User: What surface of the bacterial glyoxalase/bleomycin resistance protein/dioxygenase does this 66-residue minibinder cover?

Target: MKRFHVHMSVENLQENIRFYSALFGVEPTVTKNDYAKWMLDDPYINFAISATGAKPGLDHVGIQVDSDEALNEMNDRLVRADVPASEQKNAQCCYASSNKYWTVDPQGIAWEAFHSLKTIPIFGKDTSIPAKSESCCAG

Starting binder: QHPPPTPRRRREILRWLEVALRRYREEGSQTALDLVRQAYDLAVKYGLSVDQVEAQIAAAGIPLDQ

Folding the sequences together gives this model.
């Protein structure tokens, strides 16, 4: 079973929590000072927002899978089509750890295929090129 | 260890880098930085001209520690 994922960068977390809670008809499944997530069954979506100082708008989209085998099958299709994808194992971001592949579509939209492993108590910082910077995830 | 990339894969990796650098300049997002690192790793993996890739990343003001 695959769940669609959307991540939006927002300026005001509480205004957006109000908006999306009304739109979805439910409160967030996870709420932090800089992050909120709706894990919905109808529509089948993992919808996340963050207020970390990045430019507002669509940050990325993705497909959440429930096993590494499903994740590897997706990567195998990309490899067969010569679509480059970059692997991250046990990546820590957005209060979760996951195995994932990144790719970029022809318009430059980042796509994430991921298998969530567990929740973690911090936002995380595995989205930074210099790996160790405190400023990489939260601002 | 890997065979040389097809012309299409090489073009797509270089376009990935171009898009990631543009996003970083315009958005300053952590996702853009991650995409830059991933483009670098792909360039290394497939034997593209790493010196040119590193020069483009450095010109954008992004330090490469590895």
């Amino acid at each position: 079973m695959k769940r669609f994922h959307v991540h939006m960068s927002v300026e005001n977390l509480q205004e957006n929590i109000r908006f999306y809670s009304a739109l979805f008809g439910v409160e967030p499944t996870v709420t932090k000072n800089d992050y909120a997530k709706w894990m919905l069954d109808d529509p089948y979506i993992n919808f996340a927002i963050s207020a970390t100082g990045a430019k507002p708008g669509l940050d990325h989209v993705g497909i959440q899978v429930d096993s590494d085998e499903a994740l590897n099958e997706m990567n195998d299709r990309l490899v067969r089509a010569d679509v480059p994808a970059s692997e991250q194992k046990n990546a820590q971001c957005c209060y979760a750890s996951s195995n994932k592949y990144w790719t970029v579509d022809p318009q430059g939209i980042a796509w994430e295929a991921f298998h969530s492993l567990k929740t973690i108590p911090i936002f995380g910082k595995d989205t930074s090129i210099p790996a160790k910077s405190e400023s990489c995830c939260a601002g | 260890q890997h065979p040389p990339p097809t012309p299409r894969r090489r073009r797509e990796i270089l376009r990935w880098l171009e898009v990631a650098l543009r996003r970083y300049r315009e958005e300053g997002s952590q996702t853009a930085l991650d995409l830059v690192r991933q483009a670098y790793d792909l360039a290394v993996k497939y034997g593209l001209s790493v010196d040119q890739v590193e020069a483009q990343i450095a010109a954008a003001g992004i330090p490469l520690d590895q």

Expert: It covers target strands bearing D59, W102, V104 and A110, along with loops around K55, D82 to S86, and G124 to S133. From binder helix 1, W16 rests on target P84, A85, T103 and V104, while R8 and R9 pair with target D82. From helix 2, L35 lies against target V104 and A110, and its neighbors meet target I129. All structures and outcomes here are computed predictions about the interface, not measurements.

User: What does the first trial, swapping T6S+Q38N in the binder, do?

Expert: It ranks about the same, so the start remains the running best. Loop position 6 only grazes target D82 either way. In helix 2, the shorter N38 gives up packing against target W102 but hydrogen-bonds to target S86, possibly an even trade.

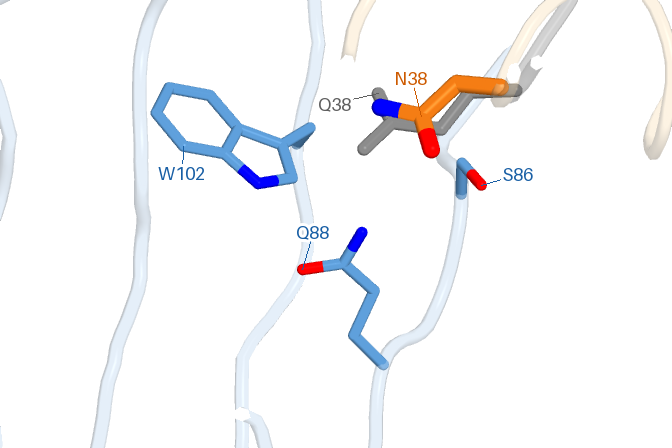
Q38N beside target S86, Q88 and W102, with the old side chain gray, the new one orange and target residues blue. Only one of the repeated predictions is pictured each time, with dashes for its possible hydrogen bonds; a bond that most other predictions lack is treated as absent in the text.

User: What about L42D in helix 2?

Expert: The ranking hardly moves, and the swap is dropped. Leucine only brushes target P84 and A85. Aspartate hydrogen-bonds to target S86, but the cost of drawing a charge out of water may offset that.

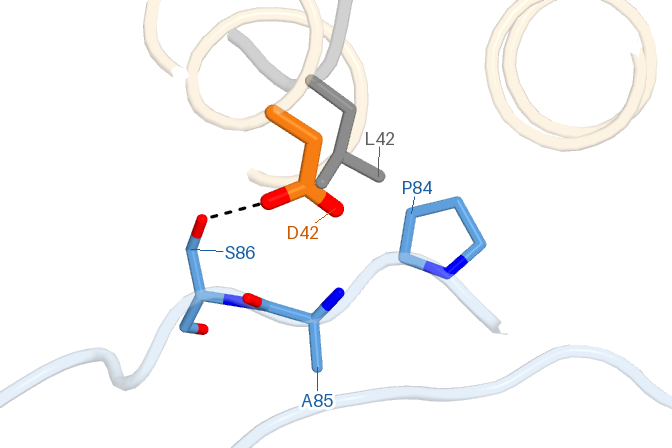
L42D near target P84, A85 and S86.

User: And E12K+E26D in helix 1?

Expert: The pair is computed to be neutral and is not kept. K12 retains glutamate's packing on target P84 and adds a hydrogen bond to the target D82 backbone. Position 26 stays at the fringe of target K55.

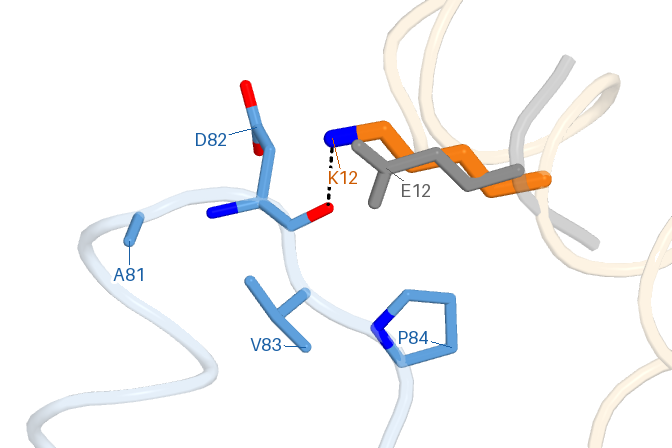
E12K with target A81 through P84.

User: How does T6Y+L35F fare?

Expert: It ranks worse and is discarded. The variant cannot be placed reliably, so its contacts are unknown. Phenylalanine may be too bulky where L35 fits against target V104 and A110, though the tyrosine replacing T6, near target D82, could also matter.

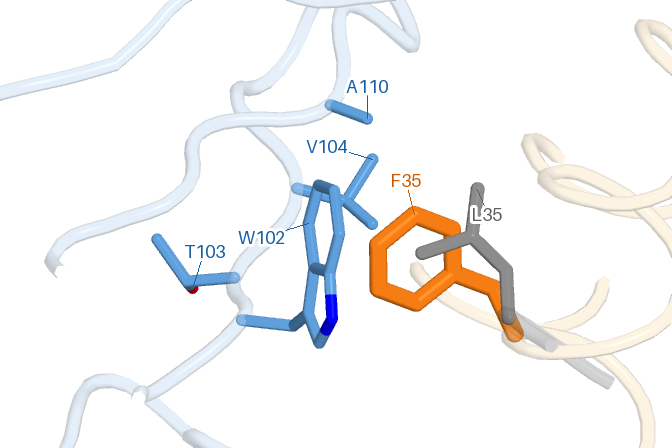
L35F with target W102, T103, V104 and A110.

User: What happens with R8E+E12A?

Expert: Little change is expected, and the running best stands. In helix 1, E8 replaces a salt bridge to target D82 with a nearby like charge, while A12 still meets target P84. New bonds from binder T6 to target D82 and binder R23 to target D59 may compensate.

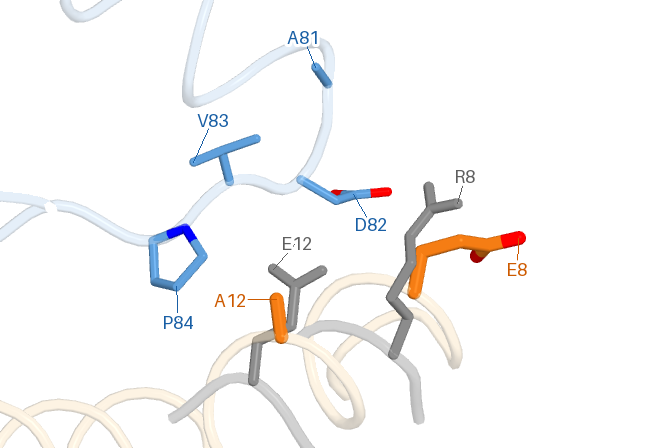
R8E+E12A beside target A81 through P84.

User: And V19E+L35R?

Expert: These swaps are expected to hurt, and neither is kept. No dependable pose emerges. V19 in helix 1 originally lies on target G108, and L35 on target V104 and A110, so charges probably suit this nonpolar patch poorly. Either swap could be responsible.

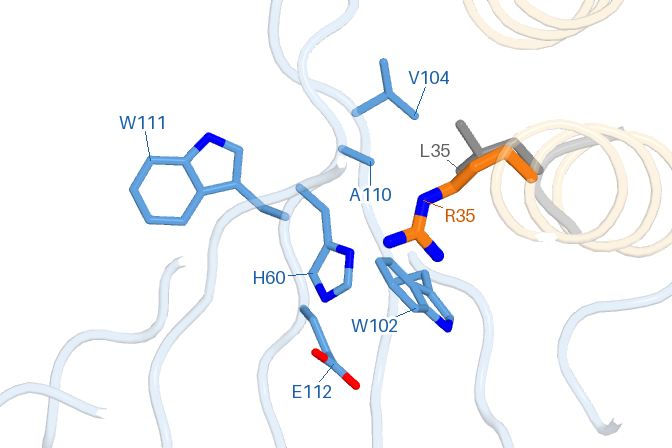
L35R laid onto the earlier design's pose, near target H60, W102, V104 and A110.

User: What does Q30R+R37I do in helix 2?

Expert: It ranks better and becomes the running best. Q30 hardly reaches target T127, whereas the longer arginine lies against target F123. I37 loses the old arginine's packing on target I129 and just skims target T127. The added reach at 30 may help, but this trial cannot separate the swaps.

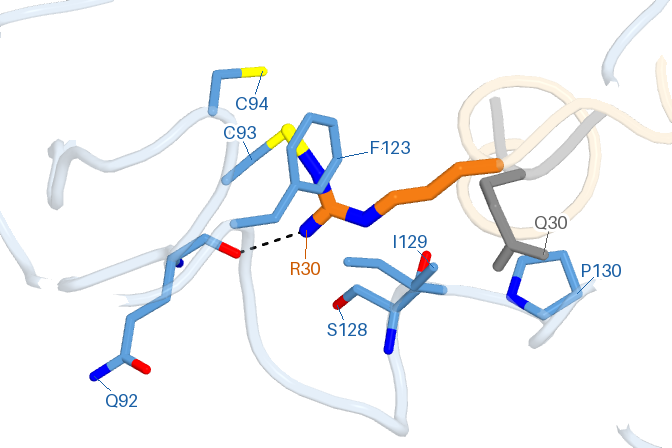
Q30R among target Q92, C93, F123 and I129.

User: How about W16L+L33Q?

Expert: It ranks level with the running best and is set aside. Tryptophan's broad contact, spanning target P84 to S86 and W102 to V104, shrinks to V104 alone. In helix 2, position 33 trades a faint touch on target I129 for faint ones on D126 and T127. Binder D34 and Q38 gain contacts with target W102, perhaps making up the difference.

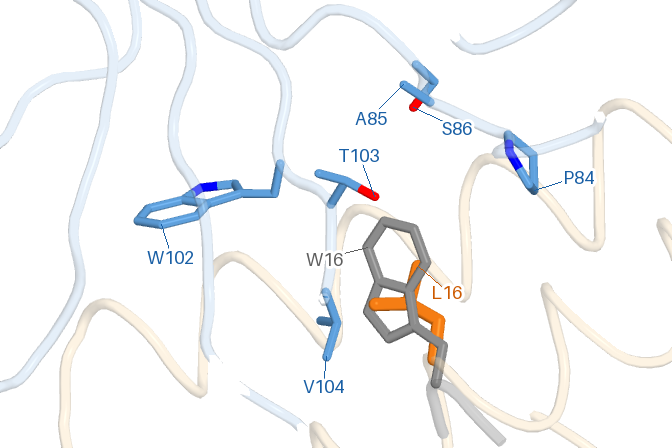
W16L with target P84 to S86 and W102 to V104.

User: What about R23S in helix 1?

Expert: That is computed to be unfavorable, so arginine stays. R23 hydrogen-bonds to the target D59 backbone, and serine is probably too short to do so, although the variant's placement is too uncertain to confirm this.

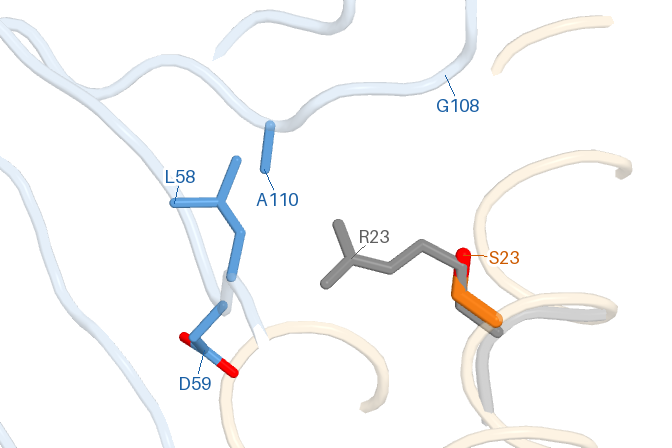
R23S near target L58, D59, G108 and A110.

User: And the loop swap G61V?

Expert: It ranks lower and is rejected. G61 has no consistent target contact and the variant has no reliable pose, so contacts do not explain this. The loop may need a backbone shape that glycine allows.

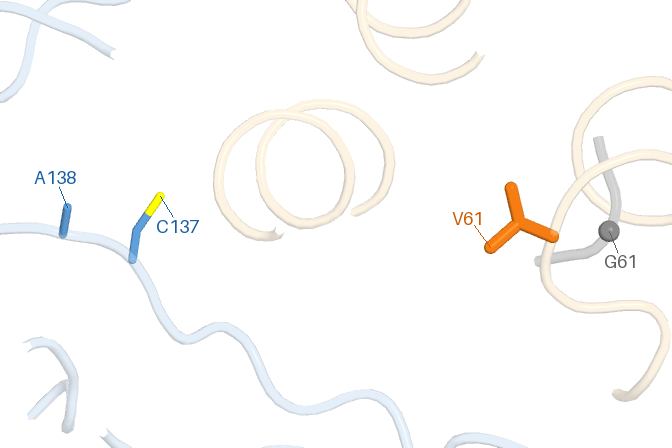
G61V with target C137 and A138.

User: How does W16M fare?

Expert: It ranks higher and is carried forward. Methionine only lightly touches target P84 and W102 to V104, where tryptophan packs broadly. However, binder D34 gains contacts with target Q88 and W102, and binder V36 with target I129. A slimmer, flexible side chain may let helix 2 settle, though the leucine variant gains the same D34 contacts without ranking higher.

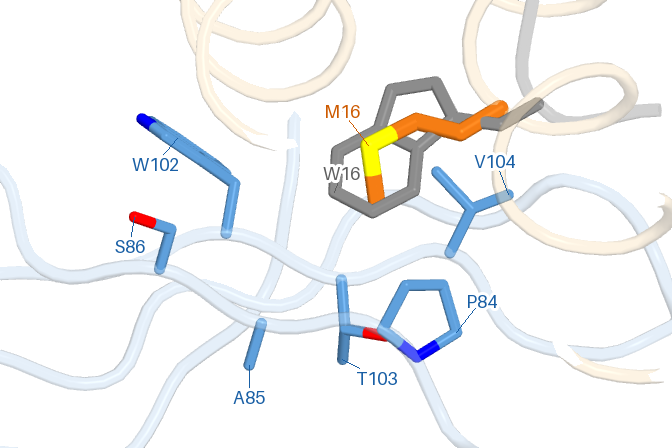
W16M beside target P84 to S86 and W102 to V104.

User: What does T31H do in helix 2?

Expert: It is expected to hurt, so threonine remains. T31 hydrogen-bonds to target D59 and H60 and rests on W102. Histidine touches more of the target, including C93, but loses the H60 bond, suggesting that a compact polar fit matters more than extra packing.

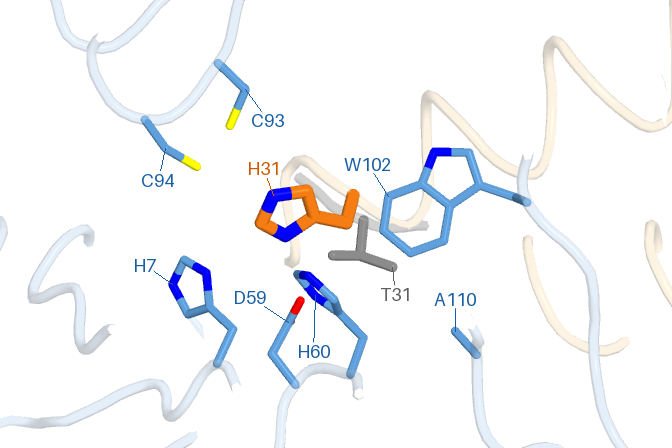
T31H among target D59, H60, C93 and W102.

User: And R9E+R15K in helix 1?

Expert: The rank is essentially unchanged, and neither swap is adopted. E9 gives up bonds to target V79 and D82 and lies on P84. K15 keeps arginine's hydrogen bond to the target D105 backbone but not to V104. The pose also shifts, blurring individual effects.

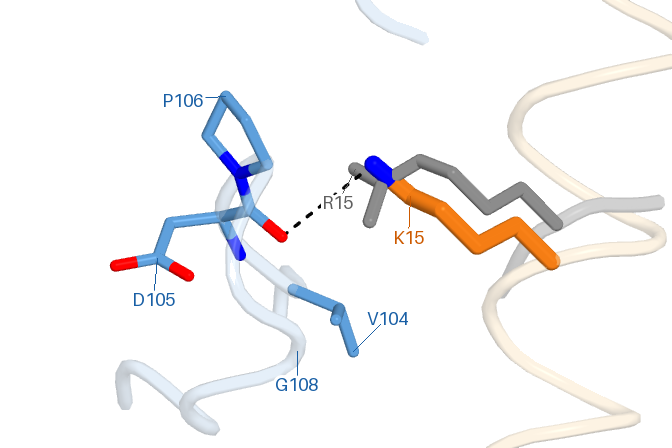
R15K near target V104, D105, P106 and G108.

User: What happens with R30Q?

Expert: Restoring glutamine ranks worse, so R30 is retained. Arginine lies along target F123 and G124 and hydrogen-bonds to the K125 backbone, while glutamine bonds only to the target D126 backbone. This lone swap supports a contribution from arginine itself, plausibly through its reach.

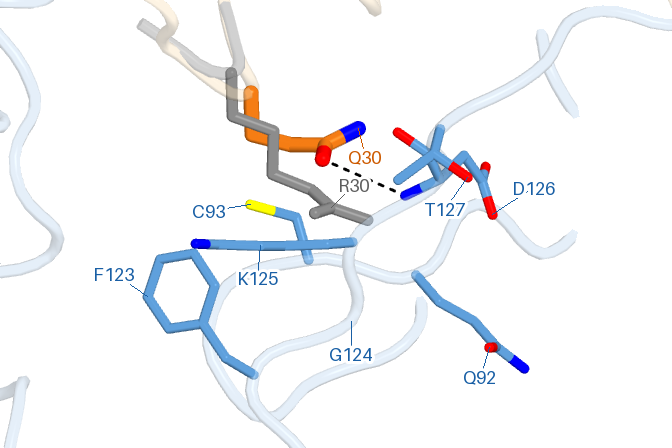
R30Q with target F123 through T127.

User: How about I37L+L42D?

Expert: The pair is computed to be favorable and joins the running best. L37 keeps isoleucine's contacts with target T127 and I129 and adds Q88. D42 replaces some of leucine's packing along target P84 to S86 with hydrogen bonds to the S86 backbone and side chain. L42D alone is neutral in the starting design, so the gain may reflect L37, the combination or the changed background.

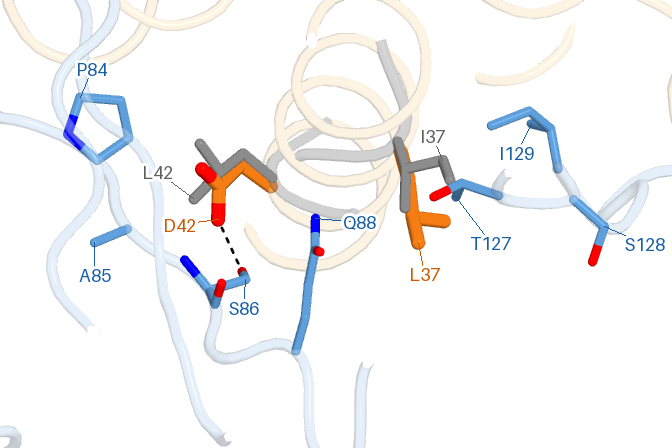
I37L+L42D beside target P84, S86, Q88, T127 and I129.

User: What does G28E+R30Y do?

Expert: It ranks lower and is dropped. Loop residue G28 grazes target A54, while E28 finds no steady partner. Y30 rests on target C93 and G124 but lacks arginine's backbone hydrogen bonds and its salt bridge to target D126. That loss is a plausible cause, though E28 may contribute.

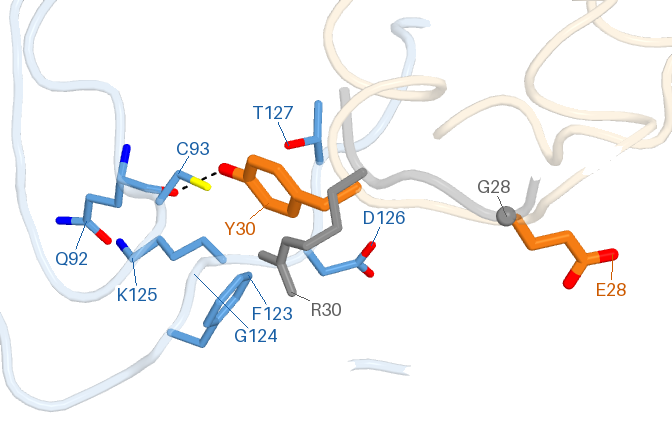
G28E+R30Y with target C93 and F123 through T127.

User: And M16F+Q38W?

Expert: This trial ranks far worse, leaving the running best unchanged. No trustworthy pose is predicted. M16 sits on target T103 and V104, while Q38 fits among target A85, S86, Y101 and W102 and bonds to the W102 backbone. Large rigid rings may crowd this area, but neither swap is isolated.

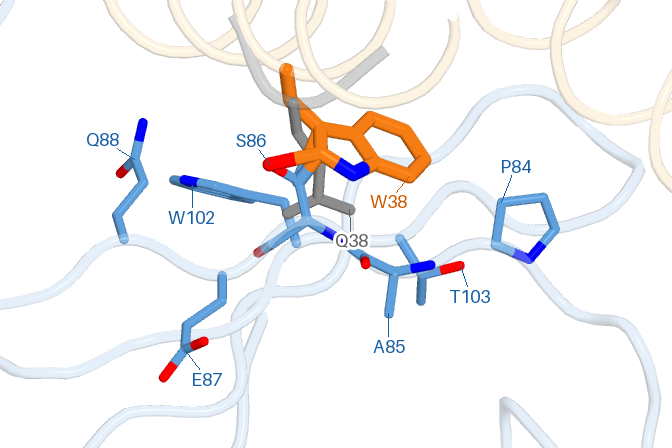
Q38W near target P84 to Q88, W102 and T103.

User: What about L64F+D65E in the binder's tail?

Expert: It is expected to make little difference and is not kept. F64 adds target C136 and C137 to leucine's contacts with I129 and A131. E65 retains aspartate's bonds to target S128 and I129 but loses the backbone pairing with A131, so gains and losses may cancel.

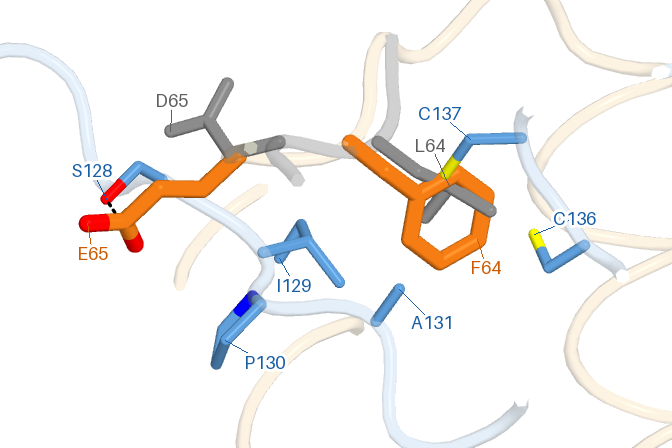
L64F+D65E with target S128 to A131, C136 and C137.

User: How does R9S+S49D fare?

Expert: It is expected to help, and both swaps are kept. S9 rests on target P84, giving up arginine's bonds to target V79 and D82. Loop position 49 has no steady target contact before or after. Binder R15, M16 and Y40 gain packing on target V104, W102 and P130, respectively, so the benefit may be indirect, and neither swap can be credited alone.

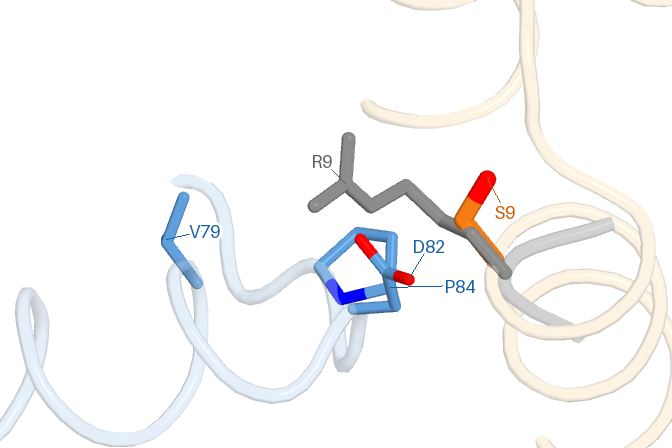
R9S beside target V79, D82 and P84.

User: Which design is best overall?

Expert: The one carrying R9S+W16M+Q30R+R37L+L42D+S49D ranks far better than the start, and its interface is predicted with confidence.

Final binder: QHPPPTPRSRREILRMLEVALRRYREEGSRTALDLVLQAYDDAVKYGLDVDQVEAQIAAAGIPLDQ

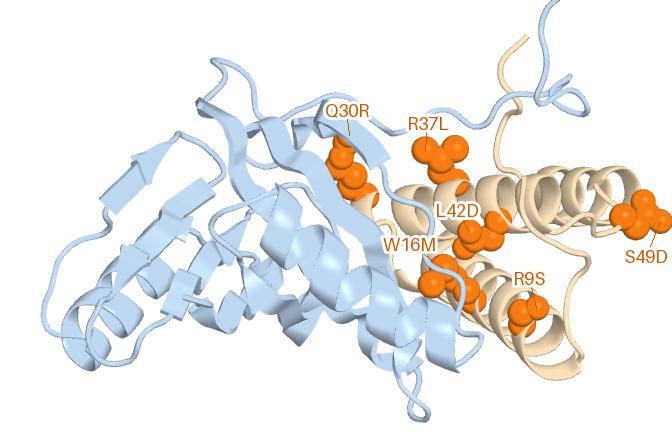
The whole final complex, with the target pale blue, the binder pale orange and side chains that differ from the start as orange spheres.

User: What does this target want from a binder?

Expert: The predictions favor medium-sized nonpolar side chains at the center: binder M16, V19 and L35 over the patch formed by target W102, V104 and A110, with binder V36, L37 and L64 against target I129.

Around these, they favor well-fitted polar groups. Single swaps support long arginines at binder 23, reaching target D59, and at 30, reaching target K125 and D126, plus a compact threonine at 31 for target D59 and H60. Binder Q38 and D42 hydrogen-bond to target W102 and S86, respectively, though their separate benefit is unproven. Salt bridges to target D82 appear dispensable.

The predictions disfavor shortening binder R23 or R30, histidine at 31 and valine in place of G61. Paired swaps also suggest avoiding charges at 19 and 35, and new aromatic rings at 30, 35 and 38.